Client: A proline, the second of an adjacent pair, stands out in a loop at this site on Streptococcus dihydroneopterin aldolase. What suits the surface around it?

The target is: MDKIVLEGCRFYGYHGAFKEEQTLGQIFLVDLELSVDLQAASLSDQLTDTVHYGMVFDSVRQLVEGEKFILIERLAGAICEQLFNEFPPIEAIKVAIKKENPPIAGHYKAVGIELERQR

The starting minibinder is: GLSKEENKEYLKVFYVYADRLKQVGLDPDYTEDQAEEYANLMKKILDLLDEEFREQAKEKAREMAEELAKMAKDELGEFVVELFKELAAQ

Predicted complex (target, then binder):
Amino acid sequence: MDKIVLEGCRFYGYHGAFKEEQTLGQIFLVDLELSVDLQAASLSDQLTDTVHYGMVFDSVRQLVEGEKFILIERLAGAICEQLFNEFPPIEAIKVAIKKENPPIAGHYKAVGIELERQR
Amino acid sequence: GLSKEENKEYLKVFYVYADRLKQVGLDPDYTEDQAEEYANLMKKILDLLDEEFREQAKEKAREMAEELAKMAKDELGEFVVELFKELAAQ
């Protein structure tokens, strides 16, 4: 299946189980792979024959910046639900959400989840 | 305003972020953007803390700047030393 990719999206949000996360916020990294049949757009050169990744970016931004979830799994689920509803041609979504700067002691580059959903 | 317990909890988080920021300064696999994010979170904590707790946080930042300055080996480490100095000067 053909894919549209959004990689390394950065948004400031307030998701987390810690009160300090909910108050201070932090950067959330979001990666997306959207399964979409791109044959029509690849032949037509028409923007209307594809899913506009700029609109996808804005839709994700609204959720990450505008909502406060305890779990990033729930945020990932909400992203999938909203994108399926807003962009009918999307057949499947792979979403990764990472925190680089959680208030967690230890040595790591990031913590996060990766979630897959079918329409 | 914060309660005394809330001040103590935010101070603990400041110390966690300070340790993480120092680690960022010692590992060349990190970036300046990652360092700045910890510093920005620490600045937000400084703005929330009552004066006595803010001074404790600033002293920690000064200690980290001094300690890291002895250990830093690259541009990222030097960048992080300056971030700690800025935090201590708030």
């Amino acid at each position: 299946m053909d894919k549209i990719v959004l990689e390394g999206c950065r948004f400031y949000g307030y998701h987390g189980a810690f009160k300090e996360e909910q108050t201070l916020g932090q950067i959330f990294l979001v990666d997306l792979e959207l399964s979409v049949d791109l044959q029509a757009a690849s032949l037509s050169d028409q923007l209307t024959d594809t899913v506009h990744y700029g609109m996808v970016f804005d839709s994700v931004r609204q959720l990450v910046e505008g909502e406060k979830f305890i779990l990033i799994e729930r945020l990932a689920g909400a992203i999938c639900e909203q994108l399926f509803n807003e962009f009918p041609p999307i057949e499947a979504i792979k979403v990764a959400i990472k925190k680089e700067n959680p208030p967690i002691a230890g040595h790591y580059k990031a913590v996060g989840i990766e979630l897959e959903r079918q329409r | 305003g914060l309660s005394k317990e809330e001040n103590k909890e935010y101070l603990k988080v400041f110390y966690v972020y300070a340790d993480r920021l120092k680690q960022v300064g010692l590992d060349p696999d990190y970036t300046e953007d990652q360092a700045e994010e910890y510093a920005n979170l620490m600045k937000k904590i400084l703005d929330l803390l009552d004066e006595e707790f803010r001074e404790q946080a600033k002293e920690k930042a000064r200690e980290m700047a001094e300690e890291l300055a002895k250990m830093a080996k690259d541009e990222l480490g030097e960048f992080v030393v300056e971030l700690f100095k800025e935090l201590a000067a708030q």

Consultant: The structures are computed, and every outcome rests on predicted interface scores rather than measured affinity. Each step is compared with the parent, the best design so far.

Client: What about binder Val13 to Leu in helix 1, with Asn40 to Glu in helix 2?

Consultant: Predicted binding is weaker. Val13 rests against target Glu20, while Asn40 has no regular partner. The variant cannot be placed reliably, so contacts do not explain the loss.

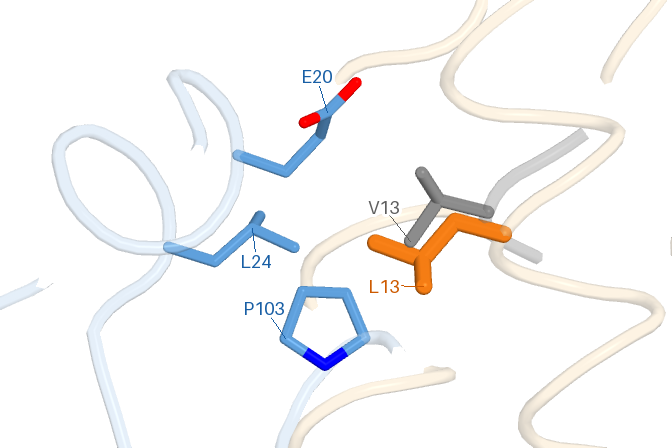
Val13 to Leu, with the old side chain gray, the new one orange, and target Glu20, Leu24 and Pro103 blue. Here and below, any dashes link polar atoms that lie close in one sampled model; the text goes by what most predictions agree on, which may be fewer bonds.

Client: And Tyr10 to Glu, in helix 1?

Consultant: It is inferior by the score. Tyr10 covers target Glu20, Thr23 and Leu24 and hydrogen-bonds to Thr23. The new pose is uncertain, but glutamate plausibly sacrifices packing and repels Glu20.

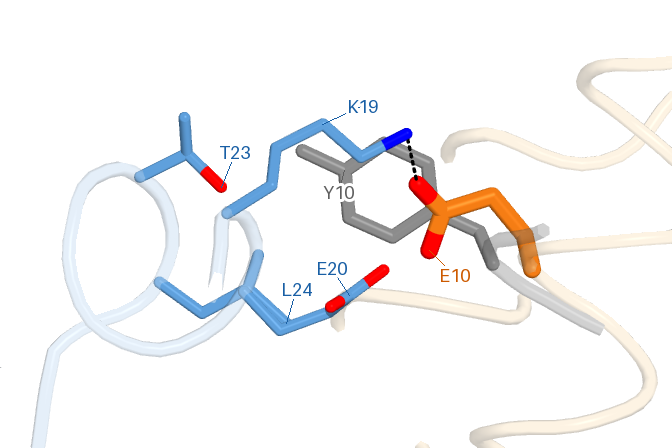
Tyr10 to Glu beside target Glu20, Thr23 and Leu24.

Client: Asp29 to Gly in the binder's loop, with Ile45 to Leu in helix 2?

Consultant: The pair is expected to hurt. Asp29 forms a salt bridge with target Lys109, and Ile45 touches target Leu24. No dependable pose emerges, and either substitution could be responsible.

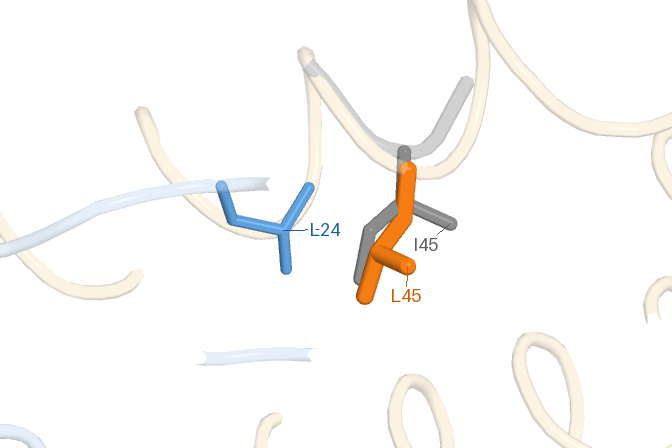
Ile45 to Leu beside target Leu24.

Client: What does Glu37 to Asp do in helix 2?

Consultant: It is predicted to bind better and becomes the parent. Glu37 lies against target Ile27, whereas the shorter Asp37 forms a salt bridge with target Arg10 on a strand. That attraction apparently outweighs the nearby negative charge of target Glu100.

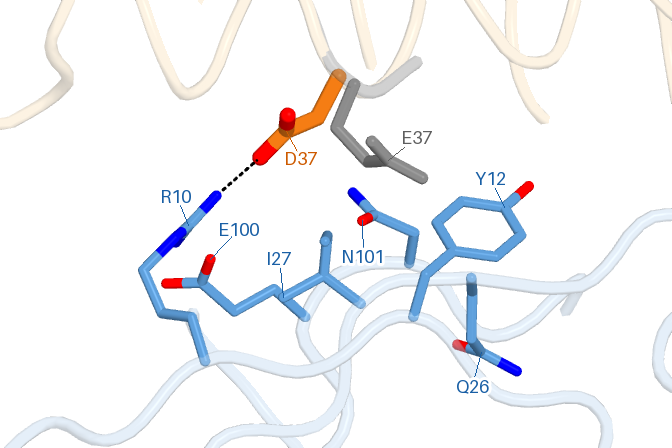
Glu37 to Asp among target Arg10, Ile27 and Glu100.

Client: Gln34 to Tyr with Asp37 to Leu, both in helix 2?

Consultant: Predicted binding is far weaker. Tyr34 trades a hydrogen bond to the target's Glu100 side chain for bonds to the backbone of Glu100 and Lys109. Leu37 meets target Ile27 and Asn101 but cannot keep the salt bridge, a possible cause that this step does not isolate.

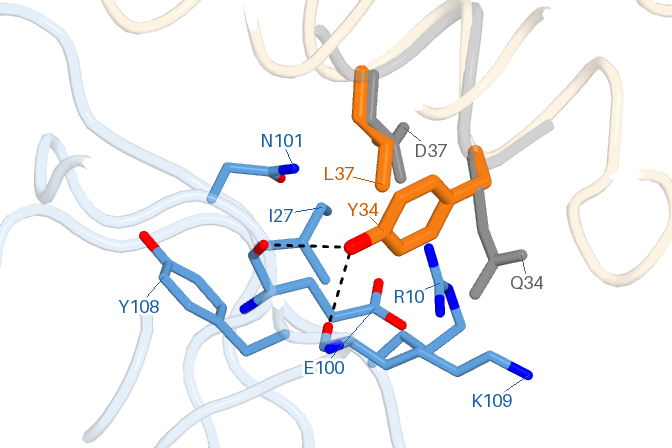
Gln34 to Tyr and Asp37 to Leu near target Arg10, Ile27, Glu100 and Lys109.

Client: Glu6 to Asp in helix 1, with Tyr30 to Ile in the loop?

Consultant: Together they are inferior by the score. Asp6 gains a salt bridge to target Lys19. Ile30 still touches target Lys109 but, lacking a hydroxyl, loses the bond to the target's Tyr108 backbone. Binder Tyr17 and Gln23 also lose backbone bonds, so the losses may exceed the gains.

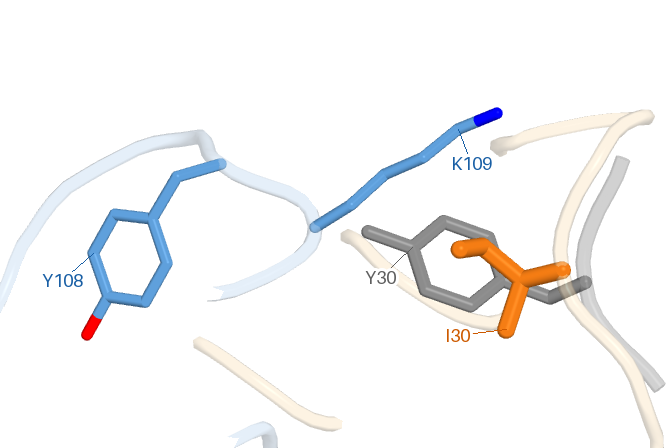
Tyr30 to Ile beside target Tyr108 and Lys109.

Client: How about Tyr17 to Phe in helix 1, plus Gln34 to His?

Consultant: That variant is predicted to bind worse. Phe17 stays against target Pro103, the proline you mention, but drops the bond to the target's Asn101 backbone. His34 bonds to the backbone of target Glu100 instead of its side chain. Either change may matter.

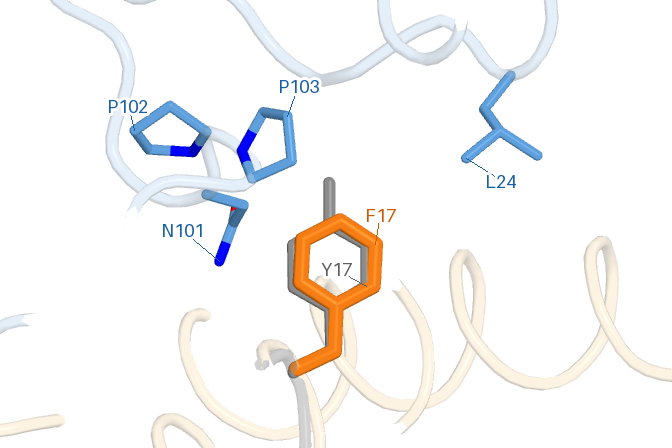
Tyr17 to Phe near target Asn101 and Pro103.

Client: Tyr17 to Arg alone?

Consultant: It is far inferior by the score. Arginine keeps the bond to target Asn101 but loses the Pro103 packing, and several other contacts rearrange. Aromatic rings stack well on proline, which may be what is missing.

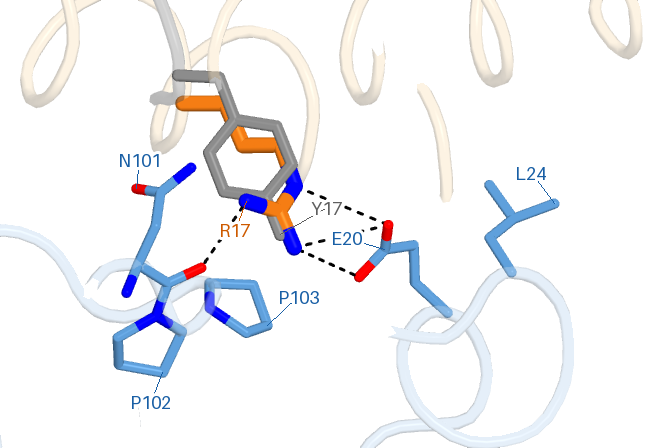
Tyr17 to Arg near target Glu20, Asn101 and Pro103.

Client: Leu41 to Asp, in helix 2?

Consultant: This is expected to hurt. A hydrogen bond replaces packing against target Asn101, while binder Val16 and Tyr17 lose their hold on target Pro103. A charge here seems to unsettle the neighboring nonpolar contacts.

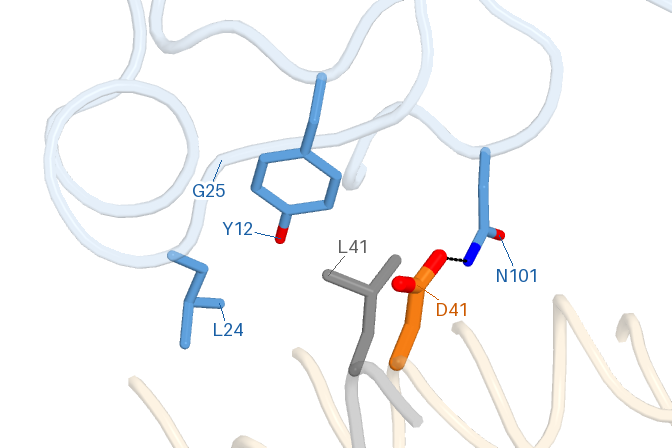
Leu41 to Asp among target Tyr12, Leu24 and Asn101.

Client: And Gln34 to Met?

Consultant: Predicted binding is weaker. Methionine touches target Glu100 but cannot donate glutamine's hydrogen bond, suggesting that the amide matters.

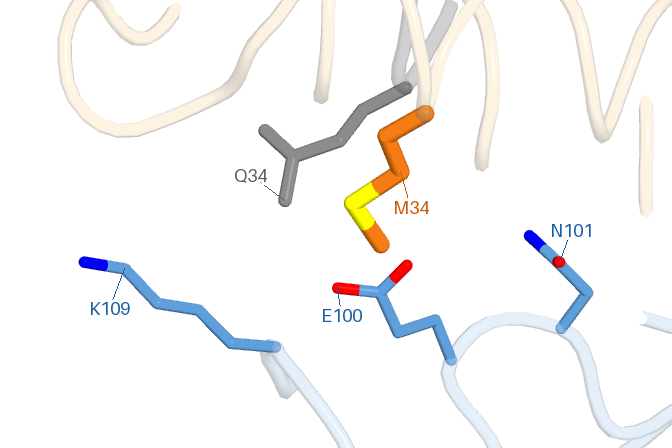
Gln34 to Met beside target Glu100.

Client: Asp33 to Glu, in helix 2?

Consultant: The score is essentially unchanged, so the parent stays. Asp33 has no consistent contact, while Glu33 reaches target Arg10. Perhaps that salt bridge adds little because binder Asp37 already engages the arginine.

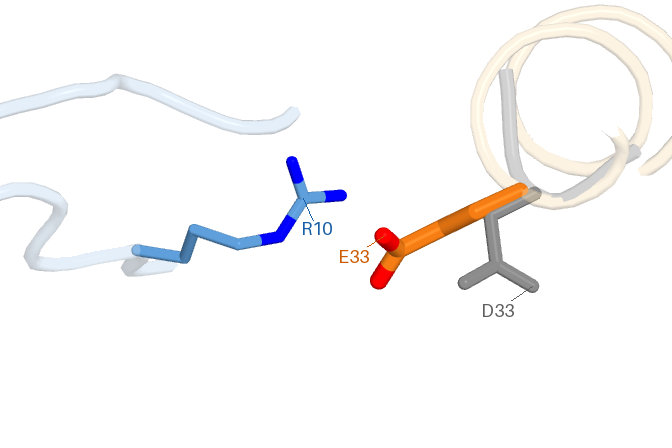
Asp33 to Glu beside target Arg10.

Client: Asp29 to Gln, in the loop?

Consultant: It is predicted to bind worse. In this parent, Asp29 makes a backbone hydrogen bond with target Lys109. Gln29 both bonds to that lysine and rests against it, so the contacts offer no clear explanation.

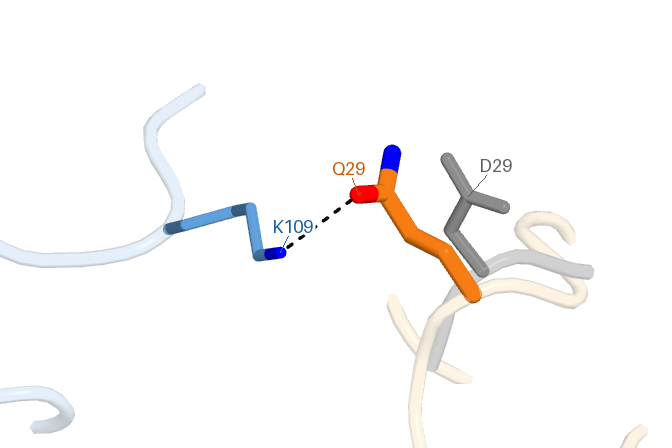
Asp29 to Gln beside target Lys109.

Client: Val13 to Lys and Val16 to Trp, in helix 1?

Consultant: They are expected to hurt badly. Both valines touch target Pro103, with Val13 also against target Glu20 and Val16 against target Ile104. The variant has no trustworthy placement, so crowding by the larger side chains is only a guess.

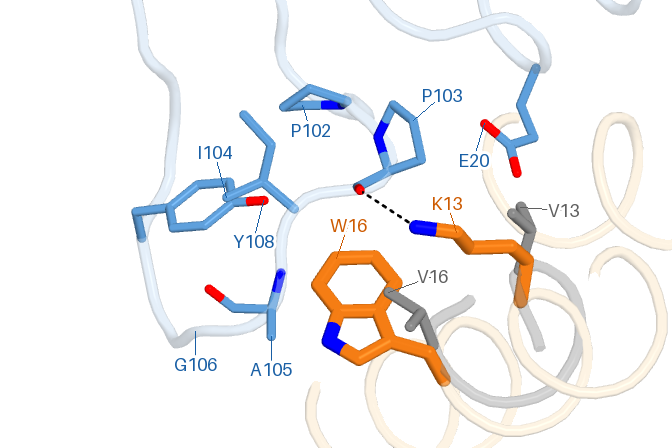
Val13 to Lys and Val16 to Trp near target Glu20, Pro103 and Ile104.

Client: Arg20 to Met in helix 1, with Tyr30 to Phe?

Consultant: Predicted binding is weaker. Arg20 bonds to the target backbone at Gly106 and Tyr108, and Tyr30 does so at Tyr108. Their replacements still lie against that loop but make none of these bonds, probably leaving backbone groups without partners.

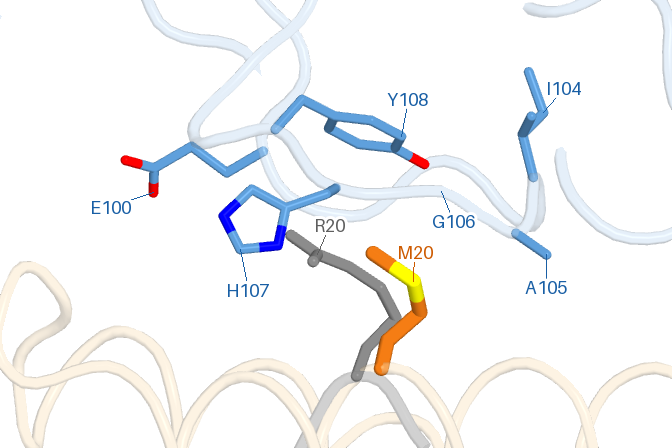
Arg20 to Met near target Ala105, Gly106 and Tyr108.

Client: What about Tyr17 to Met?

Consultant: It is predicted to bind far worse. Methionine only grazes target Asn101 and Pro103. Tyrosine both bonds to the first and covers the second, a combination that Phe, Arg and Met all lack and that likely explains the preference.

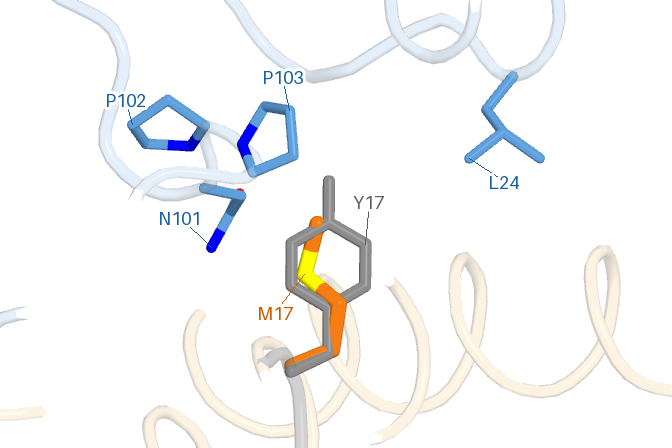
Tyr17 to Met near target Asn101 and Pro103.

Client: Glu9 to Ser with Val16 to Ile, in helix 1?

Consultant: The pair is superior by the score, and both carry forward. Ser9 replaces a like-charge approach to target Glu20 with a hydrogen bond. Ile16 keeps contact with target Pro103 and Ile104 and adds Ala105. Reduced repulsion, fuller packing or both could account for it.

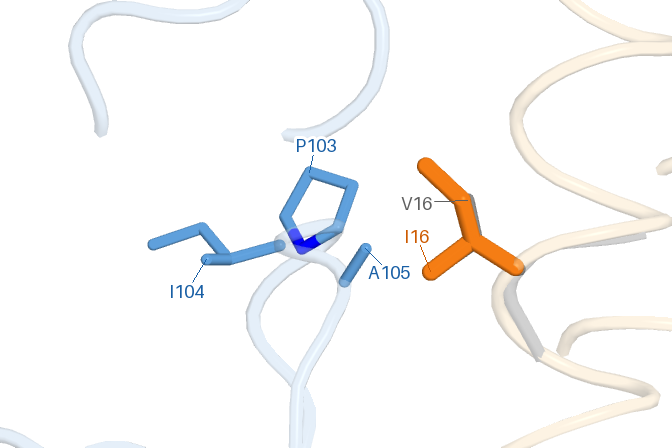
Val16 to Ile beside target Pro103, Ile104 and Ala105.

Client: Tyr10 to Phe with Asp29 to Ser?

Consultant: Predicted binding is stronger, making this the parent. Phe10 still covers target Glu20, Thr23 and Leu24 without the bond to Thr23, so the ring seems to matter more than the hydroxyl. Ser29 hydrogen-bonds to target Lys109, which Asp29 scarcely reaches in the preceding parent. Neither substitution can be credited alone.

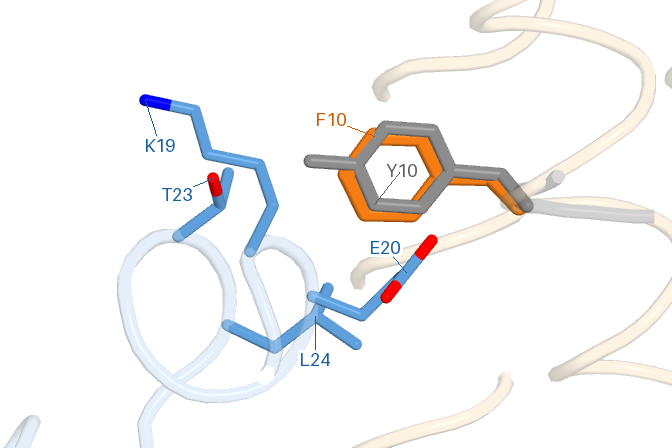
Tyr10 to Phe beside target Glu20, Thr23 and Leu24.

Client: Which design is best overall?

Consultant: The one combining Glu9 to Ser, Tyr10 to Phe, Val16 to Ile, Asp29 to Ser and Glu37 to Asp. It is far superior to the start by the score, and its interface is confidently predicted.

Its sequence is: GLSKEENKSFLKVFYIYADRLKQVGLDPSYTEDQAEDYANLMKKILDLLDEEFREQAKEKAREMAEELAKMAKDELGEFVVELFKELAAQ

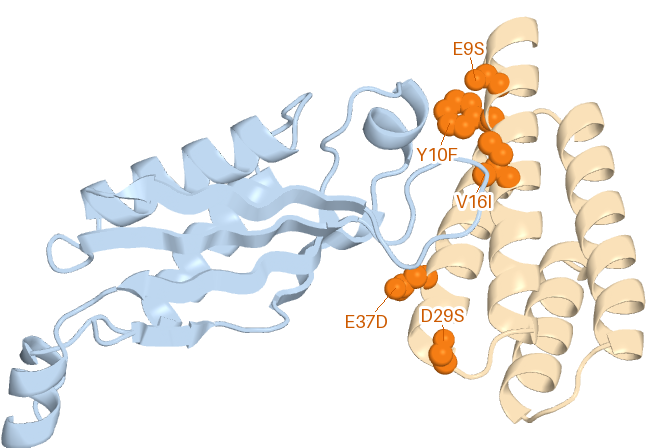
The final complex, with the target pale blue, the binder pale orange, and side chains that differ from the start as orange spheres.

Client: So what does this target want from a binder?

Consultant: On binder helix 1, the predictions favor Tyr17 for its ring and hydroxyl, with modest branched side chains at 13 and 16 around target Pro103. They also favor an aromatic ring at 10 against the target's helix, and possibly a small neutral polar residue at 9.

Along the target's loop, they favor hydrogen bonds from binder Arg20, Tyr30, Gln34 and perhaps Ser29. On helix 2, they prefer a short acid at 37 facing target Arg10, and a nonpolar residue at 41. They argue against acids at binder positions 10 and 41, large side chains at 13 and 16 together, and trading hydrogen bonds to the target's loop for packing alone.